# Mutations in an antibody Fv directed at a nucleotidyltransferase

Nucleotidyltransferase target: MERLRQRYEDAKRALKTLEEVINEPYSLVVRDATIQRFEYTFEAVWKFLREYLRNKEGIICNSPKSCFRETFGLGFLKEEEAAEFLEMTDRRNETSHTYKEEVAQLIYSKTKGYFFLMQNLVNKLVDKL

Starting Fv: VH: QVQLQESGPGLVAPSQSLSITCTVSGFSLTNFGVNWVRQPPGKGLEWLGMIAYDGGTAYNSALKSRLSISKDNSKSQVFLKMNSLHTDDTARYYCARSMLGANVYWGQGTTLTVSS VL: DIVLTQSPASLSASVGETVTITCRASGNVGKYLAWYQQKQGKSPQLLVYYTSILEDGVPSRFSGSGSGTQYSLKINSLQPDDFGSYYCQHGDDRSWTFGGGTKLEIK

The two are predicted to dock like this:
Amino acid sequence: MERLRQRYEDAKRALKTLEEVINEPYSLVVRDATIQRFEYTFEAVWKFLREYLRNKEGIICNSPKSCFRETFGLGFLKEEEAAEFLEMTDRRNETSHTYKEEVAQLIYSKTKGYFFLMQNLVNKLVDKL
Amino acid sequence: QVQLQESGPGLVAPSQSLSITCTVSGFSLTNFGVNWVRQPPGKGLEWLGMIAYDGGTAYNSALKSRLSISKDNSKSQVFLKMNSLHTDDTARYYCARSMLGANVYWGQGTTLTVSS
Amino acid sequence: DIVLTQSPASLSASVGETVTITCRASGNVGKYLAWYQQKQGKSPQLLVYYTSILEDGVPSRFSGSGSGTQYSLKINSLQPDDFGSYYCQHGDDRSWTFGGGTKLEIK
């Protein structure tokens, strides 16, 4: 329970930082900040999800994709949302390649949508606590 | 961790019936569907049928008259029954858990030989 | 029912080469197209699903693409472990089907 609360607070803080940057006017500096905040927000959210699944559902999952599949099976995600989280995981895995212009622009262009998906999932998990 | 394991009779005579059990662990059959797939020796993969989380079934249209899929959610078991066996039904039989139109987790399969 | 036509049926290539396997559907399958690798004597292993999503542990040199009725699996920089059989597959709430397979052999 205390670990679960800490993971939630980490996810909440990360989501707040991402929310603050996704509405800033475009610049290369804003794009870099957005991608960095997406990266660590994704990590915080899926680690909160993993702890929730272990603690509240008795489900062991050791990767973001496995956790999102189990989350779909429990009814927290519609099929389309699950596909989006799985695709988001591929974009997260590409953040180490943002020195390539096309990779950076792709991730940046999707980050606002990713923010809302992650925020909605965290809200659903908290409602079940 | 998600696991699926098939168990069956191994050898069956022609015209008899087959019953194969898929035992699952690490997930609930009320949350996910299961597919049955077979592979004859040296040949490709053939879908047999499925049972959805809610118990709905669908079957390969060429085999539908001989197939029945059911499950017991409380025992974590899915059952494949096939009647009127032919030697052409000799194959390795797999169960798999599906998501997004794909089979993500597979059993190791069990071999069925149909022979006099 | 959807029929998947997979080509080529067999392919020889050297380590380090890039290969492409294609899958053509008899009707629009949308995003519901998956690819599997199968090594001799083993269960099939999912590589790509929902057209382009990689399964866990699949190297990024594998990629899937396509839409409507035309789909491809591309393997960059072939490694020794990549030789084996490949299948495309479509599935929805009514029926599932596999392509005929492609055998990828070392040249």

The site is mostly helical. Charged K65, R69, E70, E79, E87 and D90 lie among nonpolar F72, G73, A83 and L86, with S63 in a loop. Antibody residues are marked VH or VL and numbered sequentially along each chain; unmarked residues are the target's.

All structures and binding effects here come from computer prediction, not from experiment. Each trial modifies, and is compared with, the template: the best design so far.

## VH M99Y + VL Y50V

VH M99 in CDR-H3 rests against R69 and F72, while VL Y50 in CDR-L2 covers A83. Replacing both is predicted to weaken binding greatly. No reliable pose emerges. Tyrosine may crowd the methionine's space, or valine may fall short of A83.

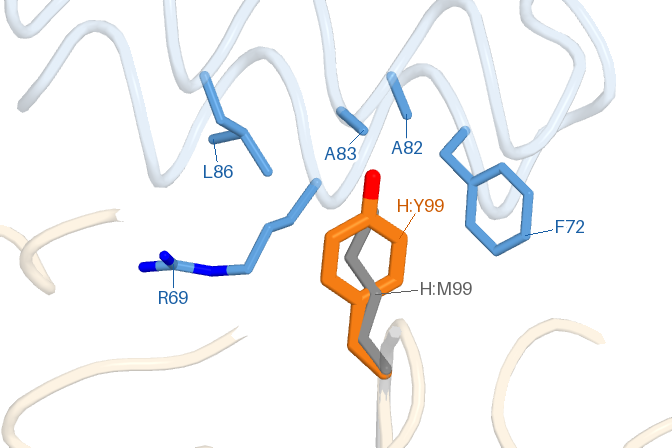
VH M99Y overlaid on the template's pose near R69, F72 and L86, with the old side chain gray, the new one orange and target residues blue. These views use one predicted model apiece and draw its polar contacts as dashes; the text goes by what most predictions agree on, which may be fewer bonds.

## VH N31R + VL E55S

VH N31 in CDR-H1 touches G73, and VL E55 in CDR-L2 forms a salt bridge with R69. The modelled interaction gets much weaker, and its geometry becomes uncertain. Serine cannot balance the charge of R69, a plausible cause, although the mutations are not separated here.

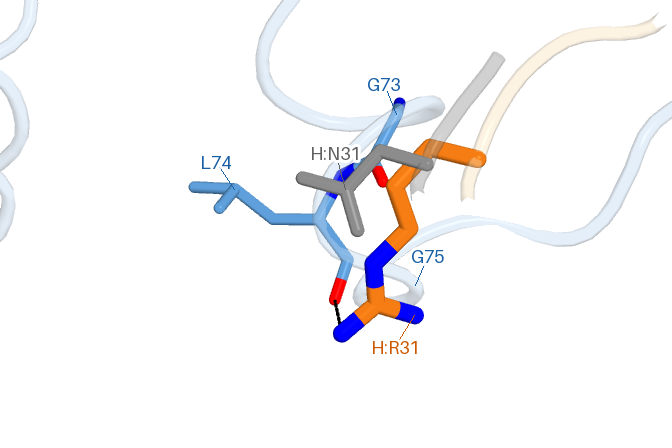
VH N31R beside G73 and L74.

## VH F32R

The ring of VH F32 in CDR-H1 lies against E70 and G73. Arginine here is expected to hurt badly. The Fv cannot be placed with confidence; a flat ring probably suits the exposed helix surface at glycine better than a flexible cation does.

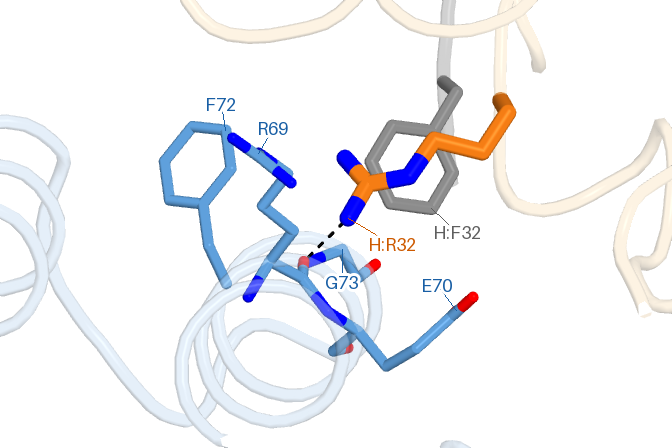
VH F32R with R69, E70, F72 and G73.

## VH V104D

VH V104 in CDR-H3 leans on R69. With aspartate, predicted affinity hardly changes, and the template stays. A salt bridge to R69 forms, and VL Y49 also hydrogen-bonds to that arginine. These gains may be offset by lost contacts between VH M99 and F72, VH L100 and A83, and VL L54 and D90.

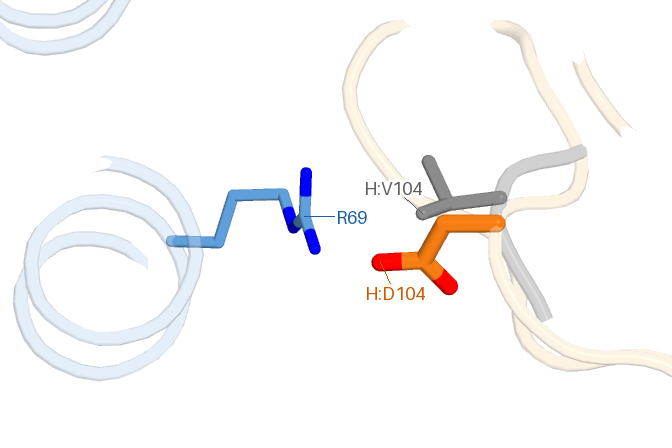
VH V104D next to R69.

## VL Y32F

VL Y32 in CDR-L1 lies against E79 and hydrogen-bonds to it. The phenylalanine variant is a far poorer predicted binder, with no dependable pose. Only the hydroxyl is removed, which suggests that its bond to the carboxylate matters.

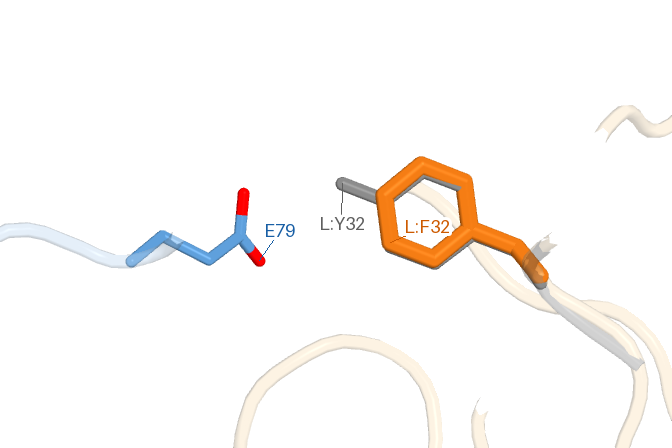
VL Y32F near E79, overlaid on the template's pose.

## VL I53H

VL I53 in CDR-L2 sits against L86 and E87. With histidine, predicted affinity decreases sharply. The arrangement of the complex is unresolved, but a polar ring is probably an unsuitable partner for the nonpolar L86.

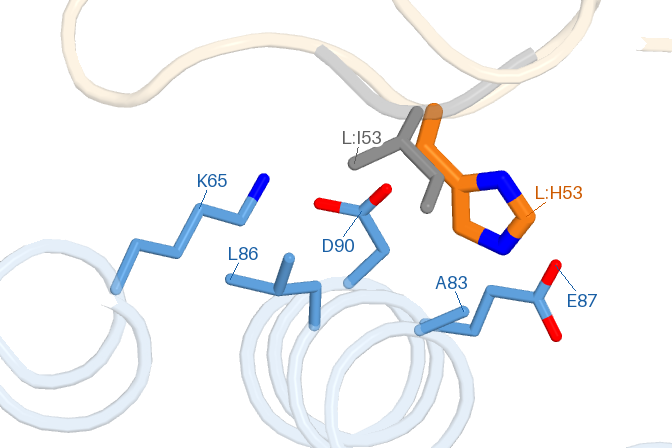
VL I53H near L86 and E87, overlaid on the template's pose.

## VH N103L + VL L54K

VH N103 in CDR-H3 has no consistent target contact, while VL L54 in CDR-L2 makes backbone hydrogen bonds with K65 and D90. The pair is predicted to strengthen binding greatly, and both mutations enter the template.

VH L103 remains out of steady contact, and VL K54 keeps the backbone bonds. VL Y49 gains a hydrogen bond to R69, while VL D56 loses its salt bridge there. These contacts do not readily explain the gain, and neither mutation can be credited alone.

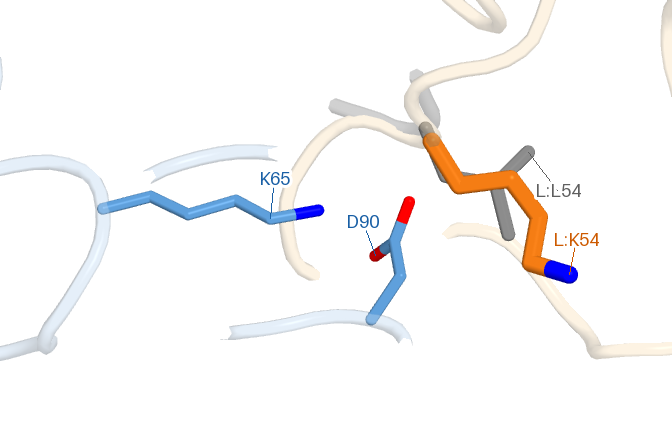
VL L54K with K65 and D90.

## VL Y49F

The framework residue VL Y49 now hydrogen-bonds to R69 and touches L86. With phenylalanine the modelled interaction gets stronger, so the mutation is kept.

The ring lies against both R69 and L86. VH Y105 loses its hydrogen bond to R69, but VH R97 no longer sits close to that like charge. Nonpolar packing and reduced repulsion may outweigh the lost bonds.

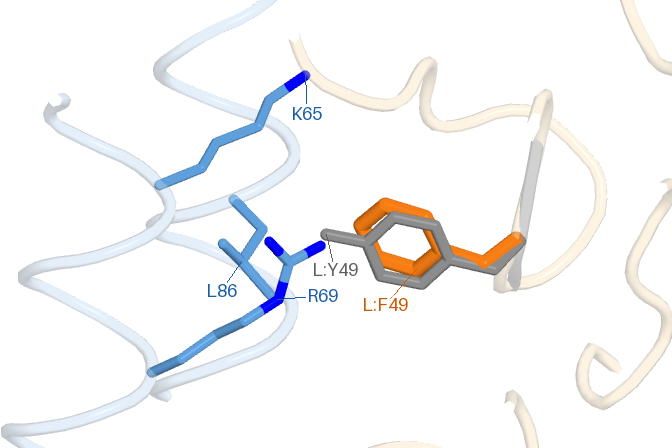
VL Y49F among K65, R69 and L86.

## VH F27N + VH R97L

VH F27 in CDR-H1 grazes E70, with which VH R97 in CDR-H3 forms a salt bridge. Predicted affinity decreases, and the template stands.

VH N27 just brushes I59, and VH L97 makes no lasting contact. VH F32 trades E70 for F72, and VH N31 hydrogen-bonds to the F72 backbone. These additions apparently cannot replace the hold on E70, though either mutation could contribute.

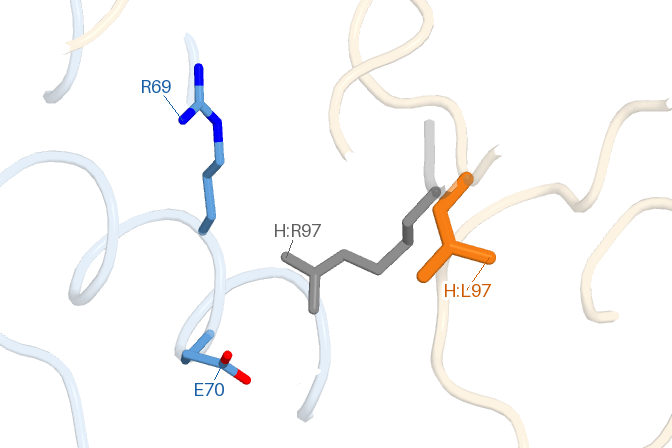
VH R97L near R69 and E70.

## VH R97W + VL Y32R

VH R97 pairs with E70, and VL Y32 hydrogen-bonds to E79. Changing both is expected to hurt. VH W97 settles against R69 and VL R32 forms a salt bridge with E79, but neither VH W97 nor VH F32 contacts E70. Releasing that glutamate may again be the cost.

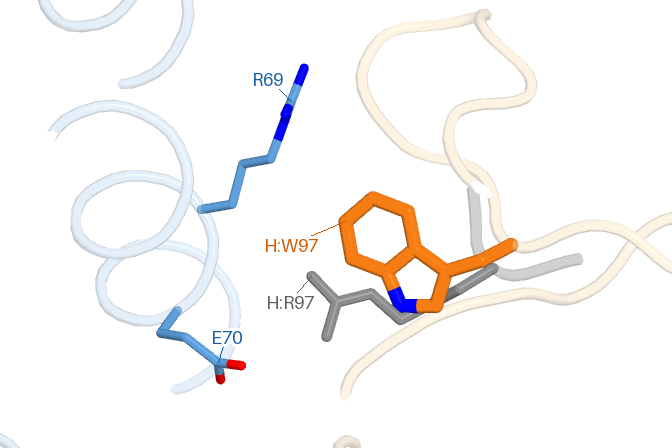
VH R97W near R69 and E70.

## VH R97A

Here the arginine that bridges to E70 is replaced alone. The result is a much poorer predicted binder. Alanine makes no steady contact, and VH F32 again leaves E70. All three replacements share these losses at E70, suggesting that the arginine both pairs with the glutamate and helps position the ring.

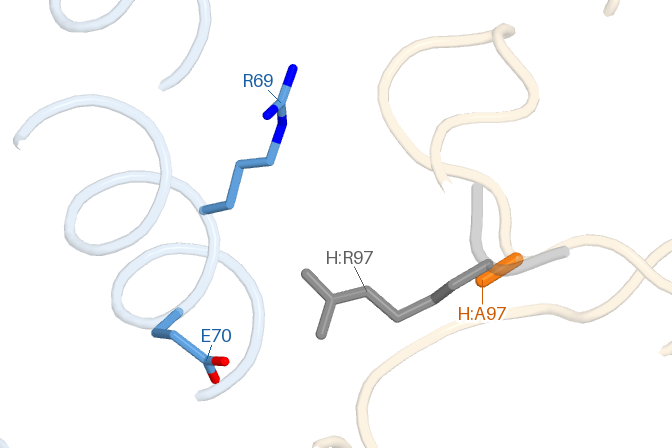
VH R97A near R69 and E70.

## VH N31E + VL Y32R

VH N31 touches G73, and VL Y32 bonds to E79. This combination is predicted to weaken binding severely, leaving no trustworthy pose. VL R32 could reach E79 in an earlier variant, so suspicion falls partly on VH E31, but neither is tested alone.

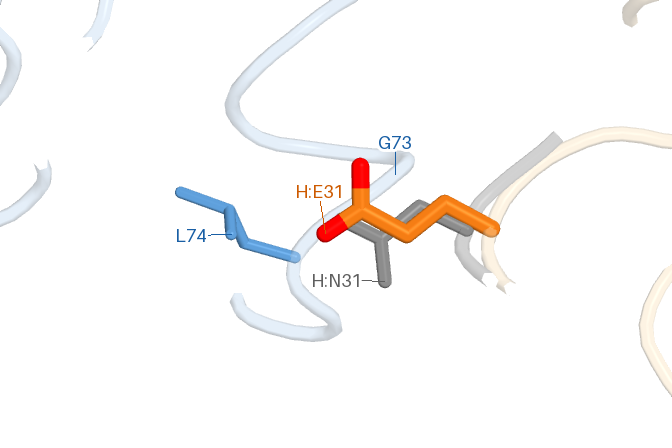
VH N31E beside G73 and L74.

## VH Y53R

VH Y53 in CDR-H2 has no persistent contact with the target. Arginine is expected to help, and it joins the template. It hydrogen-bonds to the backbone of G73, probably because its long side chain can deliver a donor to the exposed carbonyl.

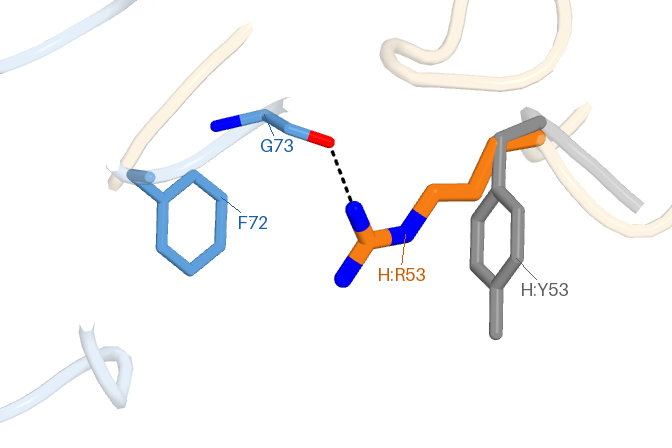
VH Y53R with F72 and G73.

## VL Y32V

VL Y32 still supplies its hydrogen bond to E79. With valine, the modelled interaction gets far weaker. The short side chain loses steady contact, although VH R53 now touches F72. As with phenylalanine, the likely problem is the missing donor for E79.

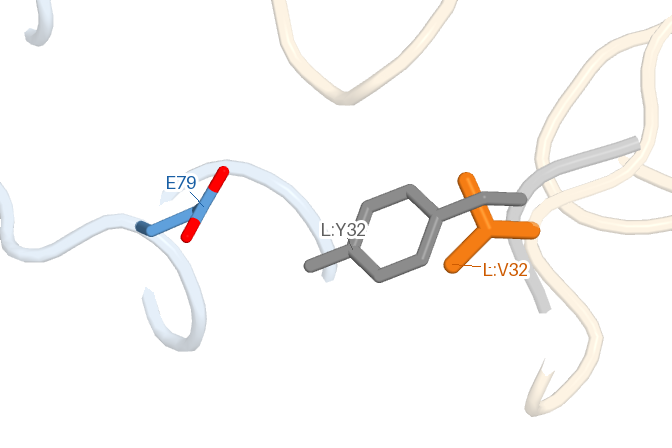
VL Y32V near E79.

## VH N31R

VH N31, which rests on G73, now becomes arginine on its own. Predicted affinity is essentially unchanged, so asparagine is retained. Arginine touches both G73 and L74 without evident benefit. This tolerance points toward VL E55S as the cause of the earlier paired loss, although the template has since changed.

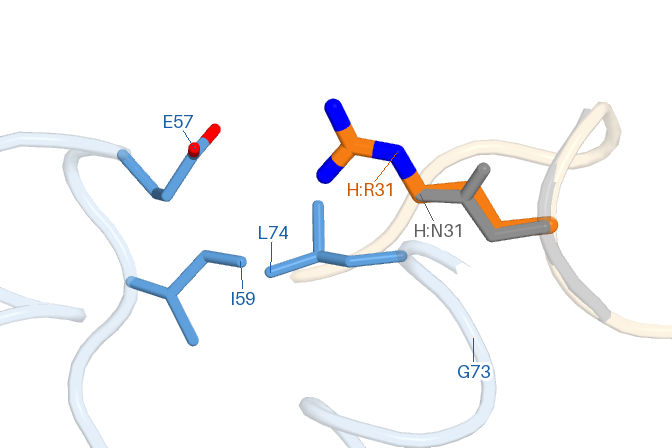
VH N31R with E57, I59, G73 and L74.

## VH G26K

VH G26 in CDR-H1 makes only a glancing contact with E70. Lysine is expected neither to help nor to hurt, and is not adopted. It finds no stable partner, presumably remaining in solvent.

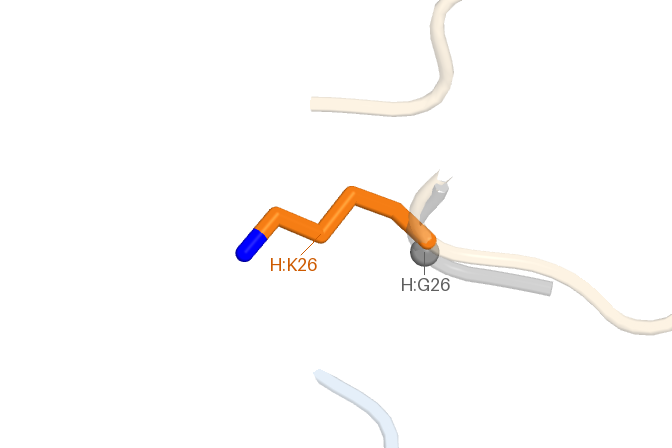
VH G26K, with no target residue close enough to be drawn.

## The resulting design and the preferences of the site

The best design carries VH Y53R + VH N103L + VL Y49F + VL L54K. It is a far better predicted binder than the starting Fv, with a confidently modelled interface.

Final Fv: VH: QVQLQESGPGLVAPSQSLSITCTVSGFSLTNFGVNWVRQPPGKGLEWLGMIARDGGTAYNSALKSRLSISKDNSKSQVFLKMNSLHTDDTARYYCARSMLGALVYWGQGTTLTVSS VL: DIVLTQSPASLSASVGETVTITCRASGNVGKYLAWYQQKQGKSPQLLVFYTSIKEDGVPSRFSGSGSGTQYSLKINSLQPDDFGSYYCQHGDDRSWTFGGGTKLEIK

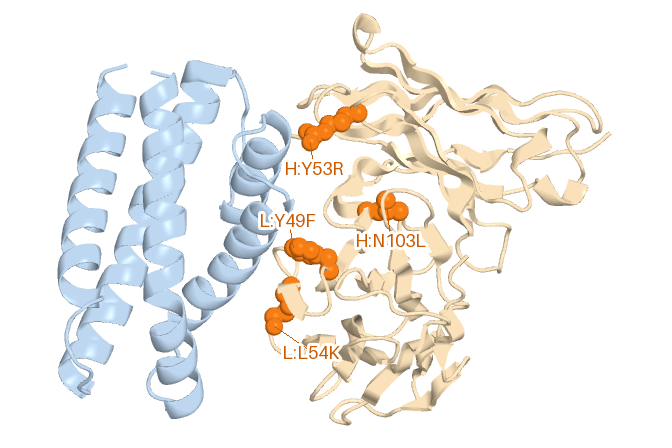
The final complex, with the target pale blue, the Fv pale orange and side chains that differ from the start as orange spheres.

The predictions favor polar partners at specific points: arginine at VH 97 for E70, a tyrosine hydroxyl at VL 32 for E79, and arginine at VH 53 for the G73 backbone. R69 appears best served by the acidic VL E55 and nonpolar neighbours, notably VL F49. VL K54 holds K65 and D90 through backbone bonds, though its advantage is established only together with VH L103.

They also favor keeping the ring of VH F32 over G73 and the branched VL I53 against L86. VH M99 on F72 and VL Y50 on A83 are worth preserving, with evidence only from their joint replacement.

The changes to avoid are those that leave E70 or E79 unpaired, or put polar side chains at VH 32 or VL 53. Extra charge alone, whether acidic at VH 104 or basic at VH 26 or VH 31, brings no predicted gain.